# Mutating an antibody Fv against an ATP synthase subunit domain

The target is an ATP synthase F1 complex delta/epsilon subunit N-terminal domain-containing protein from Actinomycetaceae.

Target sequence: MSKRLSIEVVNRTSTLWEGEADYVSIPALDGRLGVLPGRQPVLAVLNTGNVEVRGADPGGEVNISVSGGFASVDDDFVTVVVDEGTVI

Starting Fv, numbered sequentially along each chain: VH: QVHLVQSGSELKKPGASVKVSCKASGYTFTDLLMKWVRQAPGQGLEWMGWIDPETGETAYAQGFTGRFVFSLDTSVDTAFLEISSLKTEDTGIYYCATADPSEDPFLAYSTFLLGVWGRGTLVTVSS VL: QSVLTQPPSASGTPGQSVNISCSGSSSNKIQGFVYWYQQLPGTAPKLLIYRNSQRPSGVPDRFSGSKSDTSASLAISGLRSEDEADYYCATVDLKENTLLFGGGTKLTVL

The two are predicted to dock like this:
């Protein structure tokens, strides 16, 4: 069985999207950060752009427009905390 | 370690008011939403909503937008649920709950996670 | 109008396994993570499973969670008498930005 990512895209008072996925691409300040299961821990500051989720449950292929915030990757958990965001 | 201590049970008549308290400890009170859940006798759990101790913002689930008011006293790290114009249907156990960031600090951003619960306050409304 | 449906009861004998289901309606998939709460008699609920399958510290690995598009399952292996409790599933309703609970399942250990 392939391992999956557990992903949530949130701000403090709202869950924009959450679920499991095969892959997520995050618009980090240094350039896009691609995440597969097993990635070493990282904390990144977000640029404006899209968080792109592939193999998502729910949704299959999910895009979230974000401006500002940060993302944490650790032990296949991905938490994207956004200042502003909109699914698709 | 997050702890939530709720006030003792209440016996009220219809038409009265009640104020249930939930005192938090073991974390910075403004860091986590305070969440409220009701359980009527012999029934399941019902989401009531949350209050943000940092801003005072509230959100109430449908069915709880009238006589139910969340409030705070941040000087003593305490959240309150006030129910006015009590009805016999308001009889139940009222729980406060928070996220538990000790498992993972980013769980603090999980709006609907109920990681730590108070023991519940039984409110009985009987004529 | 979203609803999570659980069987009202389940039973097993010590040492056996049991599954407790949690289903969305045919028109509403379970889109968010599924959470499970255990409520022992006379006590507050306790978080048992989060993010579909993750266990908080202190929850034994004989408790496991799984999820598909329209349903979730809590599996309990090696049943013990102390597992007799009510079990609730919950999920975020992403459309309404609120939490939905299932109706609860009373587990009896015979």

Every structure and effect on binding here comes from computation rather than experiment.

## 1. Light-chain F33Y

Problem: F33, in CDR-L1, lies against target S6, I7, E8, E18 and G19, and its backbone hydrogen-bonds to E18. Is predicted binding worse or better with F33Y?

Solution: Worse, so the parent (the best design so far) stays. The candidate has no reliable pose; perhaps this snug site cannot accommodate a hydroxyl.

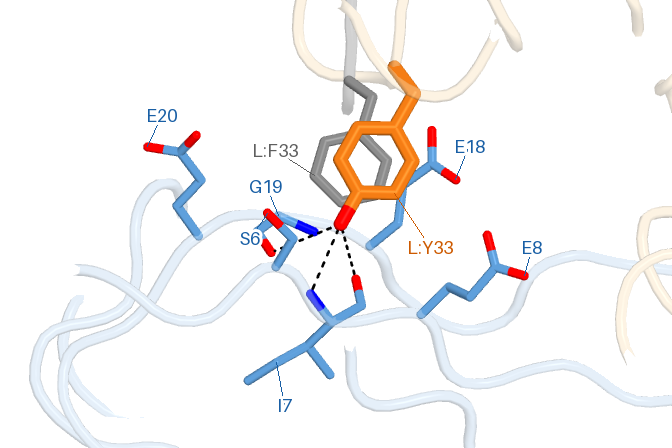
Light-chain F33Y beside target S6, I7, E8 and E18–E20, with the old side chain gray, the new one orange and target residues blue. In every panel, a dashed line is a polar contact in that particular model; only those that persist from model to model count as bonds in the text.

## 2. Heavy-chain L33E

Problem: L33, in CDR-H1, rests against target R12. Suppose L33E were introduced. What would happen to predicted binding?

Solution: It would probably weaken, so the parent stays. Glutamate only grazes target R12 and T13, and heavy-chain D31 loses its backbone hydrogen bond to R12. Another acid may add little, since heavy-chain D52 and E54 already pair with that arginine.

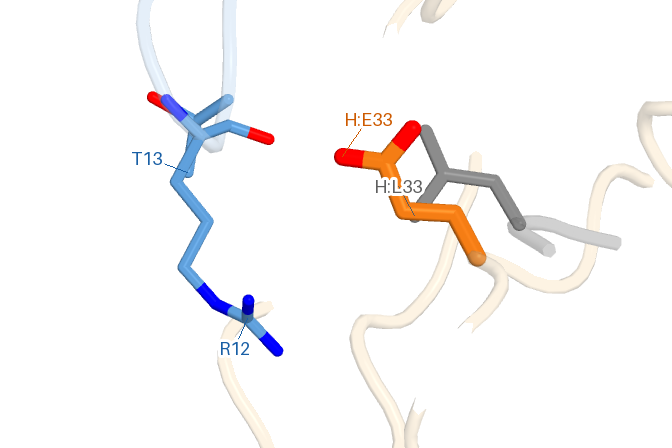
Heavy-chain L33E with target R12 and T13.

## 3. Light-chain L94F

Problem: L94, in CDR-L3, contacts target T15. Does L94F make the binder less sticky in the model?

Solution: No, it is predicted to be stickier, and L94F is kept. Phenylalanine reaches target W17 and E18 as well as T15, its broad ring probably covering more of the strand.

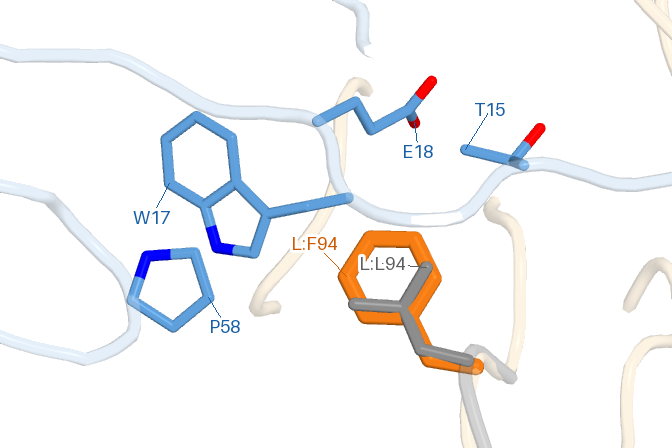
Light-chain L94F with target T15, W17, E18 and P58.

## 4. Heavy-chain S110T + F112R + light-chain I30G

Problem: In CDR-H3, S110 brushes target E8 and F112 brushes T15. I30, in CDR-L1, makes no lasting contact. Is this combination predicted to be beneficial, detrimental or neutral?

Solution: Beneficial, and all three carry forward. Heavy-chain T110 hydrogen-bonds to target E8 and R112 to the T13 backbone, while light-chain G30 stays clear. Heavy-chain T111 trades bonds to the target's R12 and S14 backbone for one to T15. This polar network may explain the gain, but no single mutation can be credited.

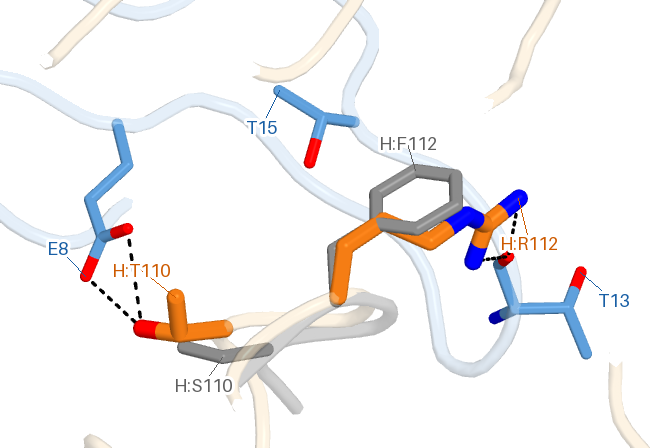
Heavy-chain S110T + F112R with target E8, T13 and T15.

## 5. Heavy-chain T111F

Problem: T111, in CDR-H3, sits against target T13 and S14 and hydrogen-bonds to T15. Is modelled binding worse or better with T111F?

Solution: Far worse, and the parent stays. Phenylalanine keeps the T13 and S14 contacts and adds a backbone hydrogen bond to target R12. However, the T15 bond disappears, and heavy-chain D52 and E54 stop packing against R12. The loss may reflect this rearranged pose more than the ring itself.

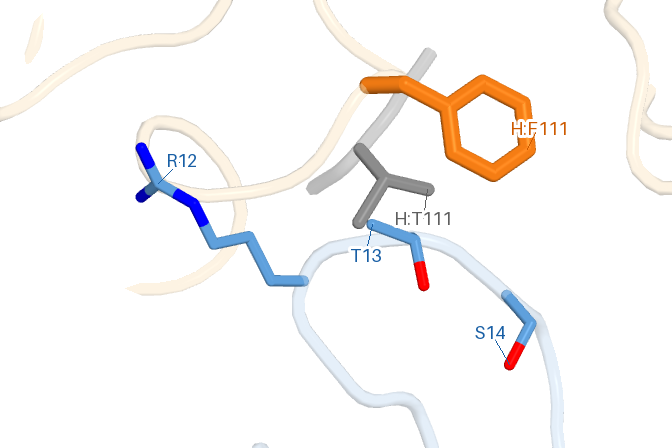
Heavy-chain T111F with target R12, T13 and S14, the old binder overlaid on the new pose.

## 6. Heavy-chain T58P

Problem: T58, in CDR-H2, has no persistent target contact. Suppose it became proline. What would happen to predicted binding?

Solution: Probably little change, so the parent stays. Proline makes no lasting contact either, and the loop apparently tolerates its rigidity.

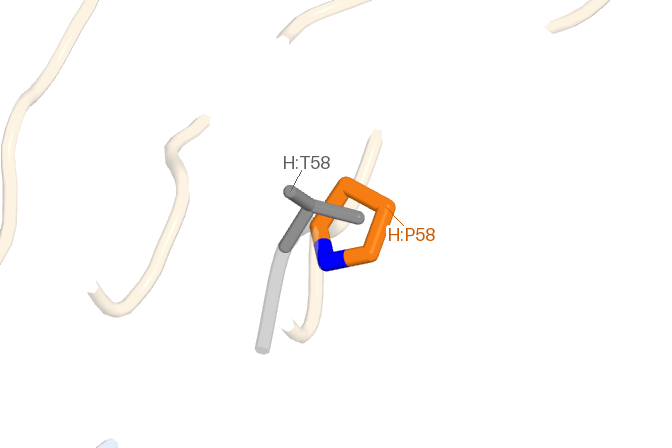
Heavy-chain T58P, with no target residue near enough to draw.

## 7. Heavy-chain L32I + L33Y + R112E

Problem: L32 skims target R12, L33 now rests on T13, and R112 hydrogen-bonds to the T13 backbone. Do these mutations make the modelled binder less sticky?

Solution: Yes, far less sticky by prediction, so none is kept. I32 loses touch, Y33 contacts target T13 and bonds to the R12 backbone, and E112 bonds to T15. Heavy-chain T30 and D31 both lose their backbone hydrogen bonds to R12. That disrupted grip is a plausible cause, though the mutations' effects cannot be separated.

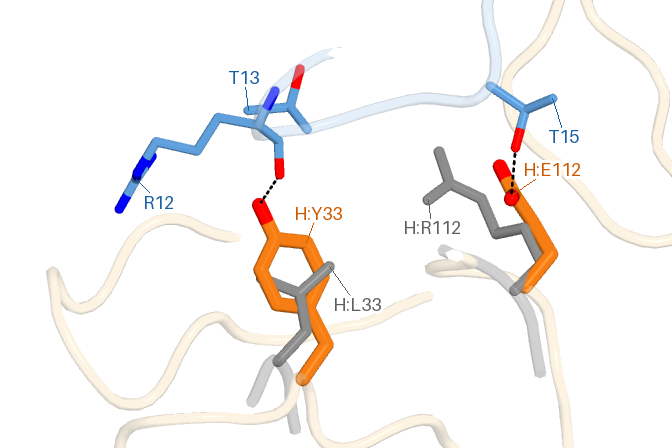
Heavy-chain L33Y + R112E with target R12, T13 and T15.

## 8. Light-chain Q31Y

Problem: Q31, in CDR-L1, only grazes target P58. Choose a label for the predicted effect of Q31Y: beneficial, detrimental or neutral.

Solution: Beneficial, and Q31Y joins the parent. Tyrosine also only grazes P58, so the contacts do not explain the gain.

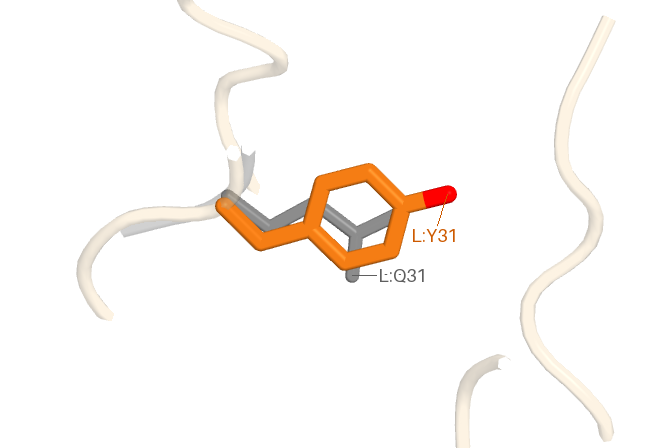
Light-chain Q31Y, with no target residue close enough to show.

## 9. Heavy-chain T30L + E57D + light-chain F33L

Problem: The backbone of T30 (CDR-H1) hydrogen-bonds to target R12, E57 (CDR-H2) brushes T13, and F33 covers S6, I7, E8, E18 and G19. Is predicted binding worse or better with these mutations?

Solution: Worse, so the parent stays. Heavy-chain L30 keeps the backbone bond, while the shorter heavy-chain D57 loses contact. Light-chain L33 retains all its neighbors except target I7. Losing the ring may matter, but this candidate does not isolate it.

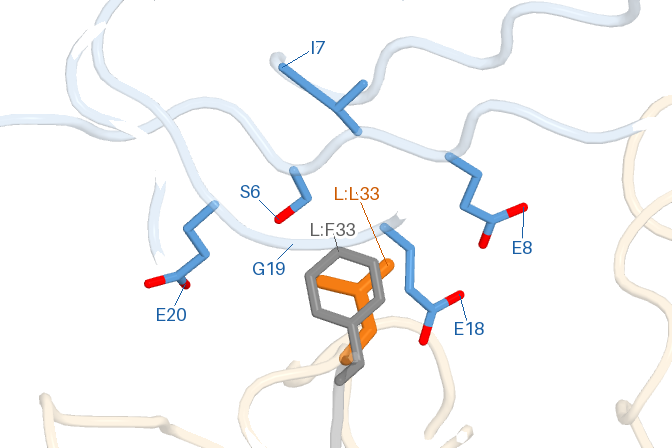
Light-chain F33L with target S6, I7, E8 and E18–E20.

## 10. Heavy-chain T111F

Problem: T111 still contacts target T13 and S14 and bonds to T15. Suppose T111F were introduced now that the parent carries light-chain Q31Y. What would happen to predicted binding?

Solution: Probably little change, and the parent stays. Phenylalanine lies against target T13, S14 and T15. Heavy-chain T110 loses its hydrogen bond to target E8, while R112 leaves the T13 backbone for a salt bridge with E8, perhaps compensating. The contrast with candidate 5 suggests that this mutation's effect depends on how its surroundings settle.

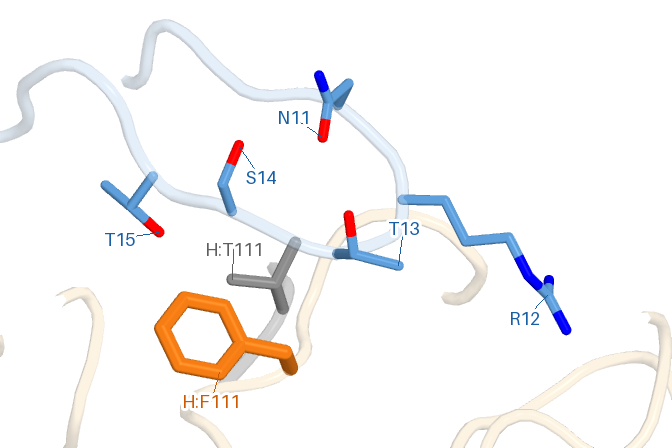
Heavy-chain T111F with target N11 through T15.

## 11. Light-chain F33A

Problem: F33 spans target S6, I7, E8, E18 and G19. Does F33A make the binder less sticky in the model?

Solution: Yes, it is predicted to be far less sticky, and the parent stays. Alanine keeps the backbone bond to target E18 and touches F77, but gives up the ring's packing. Heavy-chain T110 and T111 also lose their hydrogen bonds. A methyl group is probably too small to seat the binder across these strands.

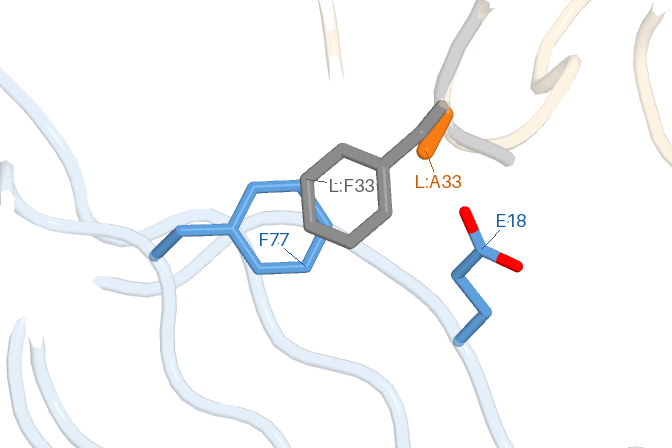
Light-chain F33A with target E18 and F77, the old binder overlaid on the new pose.

## 12. Heavy-chain F106L

Problem: F106, in CDR-H3, lies against target F70, S72 and T79. Is F106L predicted to be beneficial, detrimental or neutral?

Solution: Neutral, so the parent stays. Leucine only skims S72 and T79, while heavy-chain Y109 gains contact with target V10, possibly offsetting the loss.

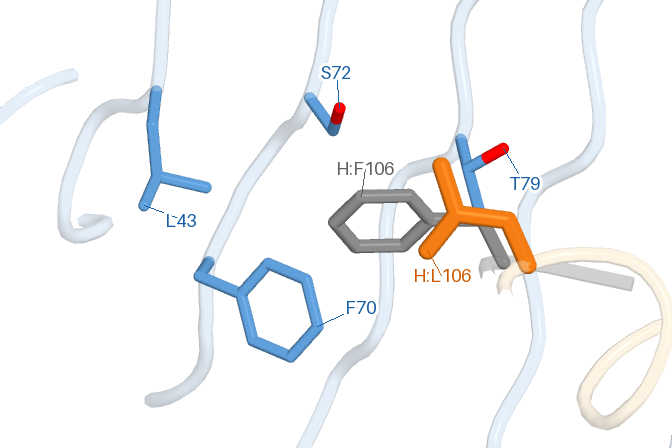
Heavy-chain F106L with target L43, F70, S72 and T79.

## 13. Light-chain F94H

Problem: F94 contacts target T15, W17, E18 and P58. Is modelled binding worse or better with F94H?

Solution: Neither; it is about the same, and phenylalanine stays. Histidine retains T15 and W17, though light-chain F33 loses its backbone bond to target E18. A flat ring against those two residues may suffice, even a polar one.

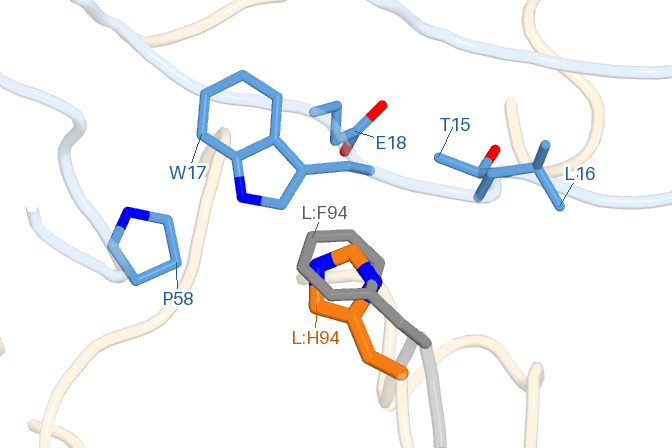
Light-chain F94H with target T15 through E18 and P58.

## 14. Light-chain N97Q

Problem: N97, in CDR-L3, touches and hydrogen-bonds to target S14. Suppose N97Q were introduced. What would happen to predicted binding?

Solution: It would likely improve, and N97Q carries forward. Glutamine still rests on S14 but bonds instead to the target's T15 backbone. Its extra methylene probably lets the amide reach a better-placed partner.

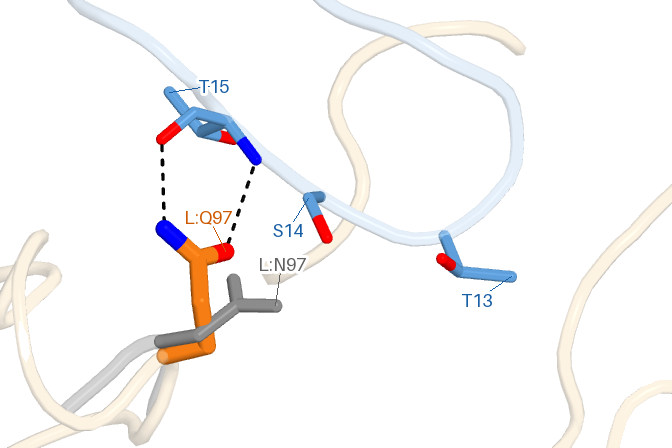
Light-chain N97Q with target T13, S14 and T15.

## 15. Heavy-chain Y109E + light-chain Y31H + F94P

Problem: Y109, in CDR-H3, covers target F70, T79 and V81. Y31 brushes P58, and F94 contacts T15, W17 and E18. Do these mutations make the modelled binder less sticky?

Solution: Yes, far less sticky by prediction, so none is kept. The pose shifts: heavy-chain E109 makes no lasting contact, light-chain H31 settles against target P58, and light-chain P94 retains only T15. Heavy-chain T110 also releases target E8. Glutamate probably suits the largely hydrophobic patch poorly, but any of the three mutations could contribute.

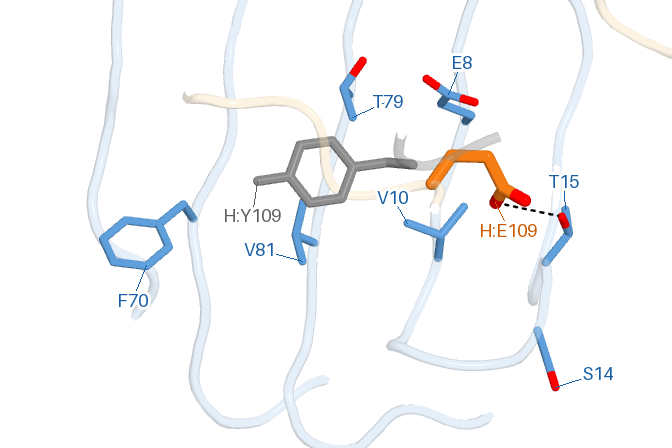
Heavy-chain Y109E with target E8, V10, S14, T15, F70, T79 and V81.

## 16. Light-chain F94N

Problem: F94 lies along target T15, W17 and E18. Choose a label for the predicted effect of F94N: beneficial, detrimental or neutral.

Solution: Detrimental, so the parent stays. Asparagine merely grazes target T15, L16 and W17. Since histidine is tolerated, the missing ring is a likelier cause than polarity.

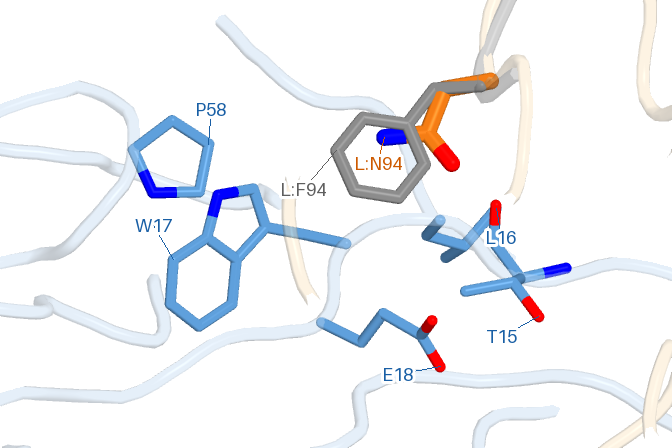
Light-chain F94N with target T15 through E18 and P58.

## The resulting design

Candidate 14 is the best overall, carrying heavy-chain S110T + F112R and light-chain I30G + Q31Y + L94F + N97Q. Its modelled interface is confident, and it is predicted to bind far better than the starting Fv.

Final sequence: VH: QVHLVQSGSELKKPGASVKVSCKASGYTFTDLLMKWVRQAPGQGLEWMGWIDPETGETAYAQGFTGRFVFSLDTSVDTAFLEISSLKTEDTGIYYCATADPSEDPFLAYTTRLLGVWGRGTLVTVSS VL: QSVLTQPPSASGTPGQSVNISCSGSSSNKGYGFVYWYQQLPGTAPKLLIYRNSQRPSGVPDRFSGSKSDTSASLAISGLRSEDEADYYCATVDFKEQTLLFGGGTKLTVL

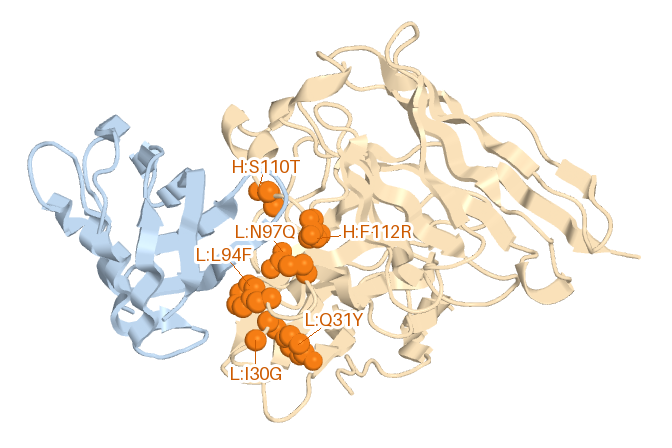
The final complex, with the target pale blue, the binder pale orange and side chains that differ from the start as orange spheres.

## What this target wants

The predictions favor flat rings against the target's strands. Light-chain 33 does best as phenylalanine, over target S6, I7, E18 and G19. Light-chain 94 favors phenylalanine or histidine beside target T15 and W17. Heavy-chain Y109 covers target F70, T79 and V81, though it is never changed alone, while nearby heavy-chain 106 tolerates leucine.

Polar contacts complete the modelled interface. Heavy-chain D52 and E54 form salt bridges with target R12, which also bonds to the heavy-chain T30 and D31 backbone. Heavy-chain T110 and light-chain R51 engage target E8. Heavy-chain T111 and R112 and light-chain Q97 hydrogen-bond along target T13–T15. Light-chain Y31 is also favored, for unclear reasons.

The predictions argue against tyrosine or alanine at light-chain 33, asparagine at light-chain 94 and glutamate at heavy-chain 33. Phenylalanine at heavy-chain 111 is neutral at best, and changes that loosen the hold on target R12 appear risky.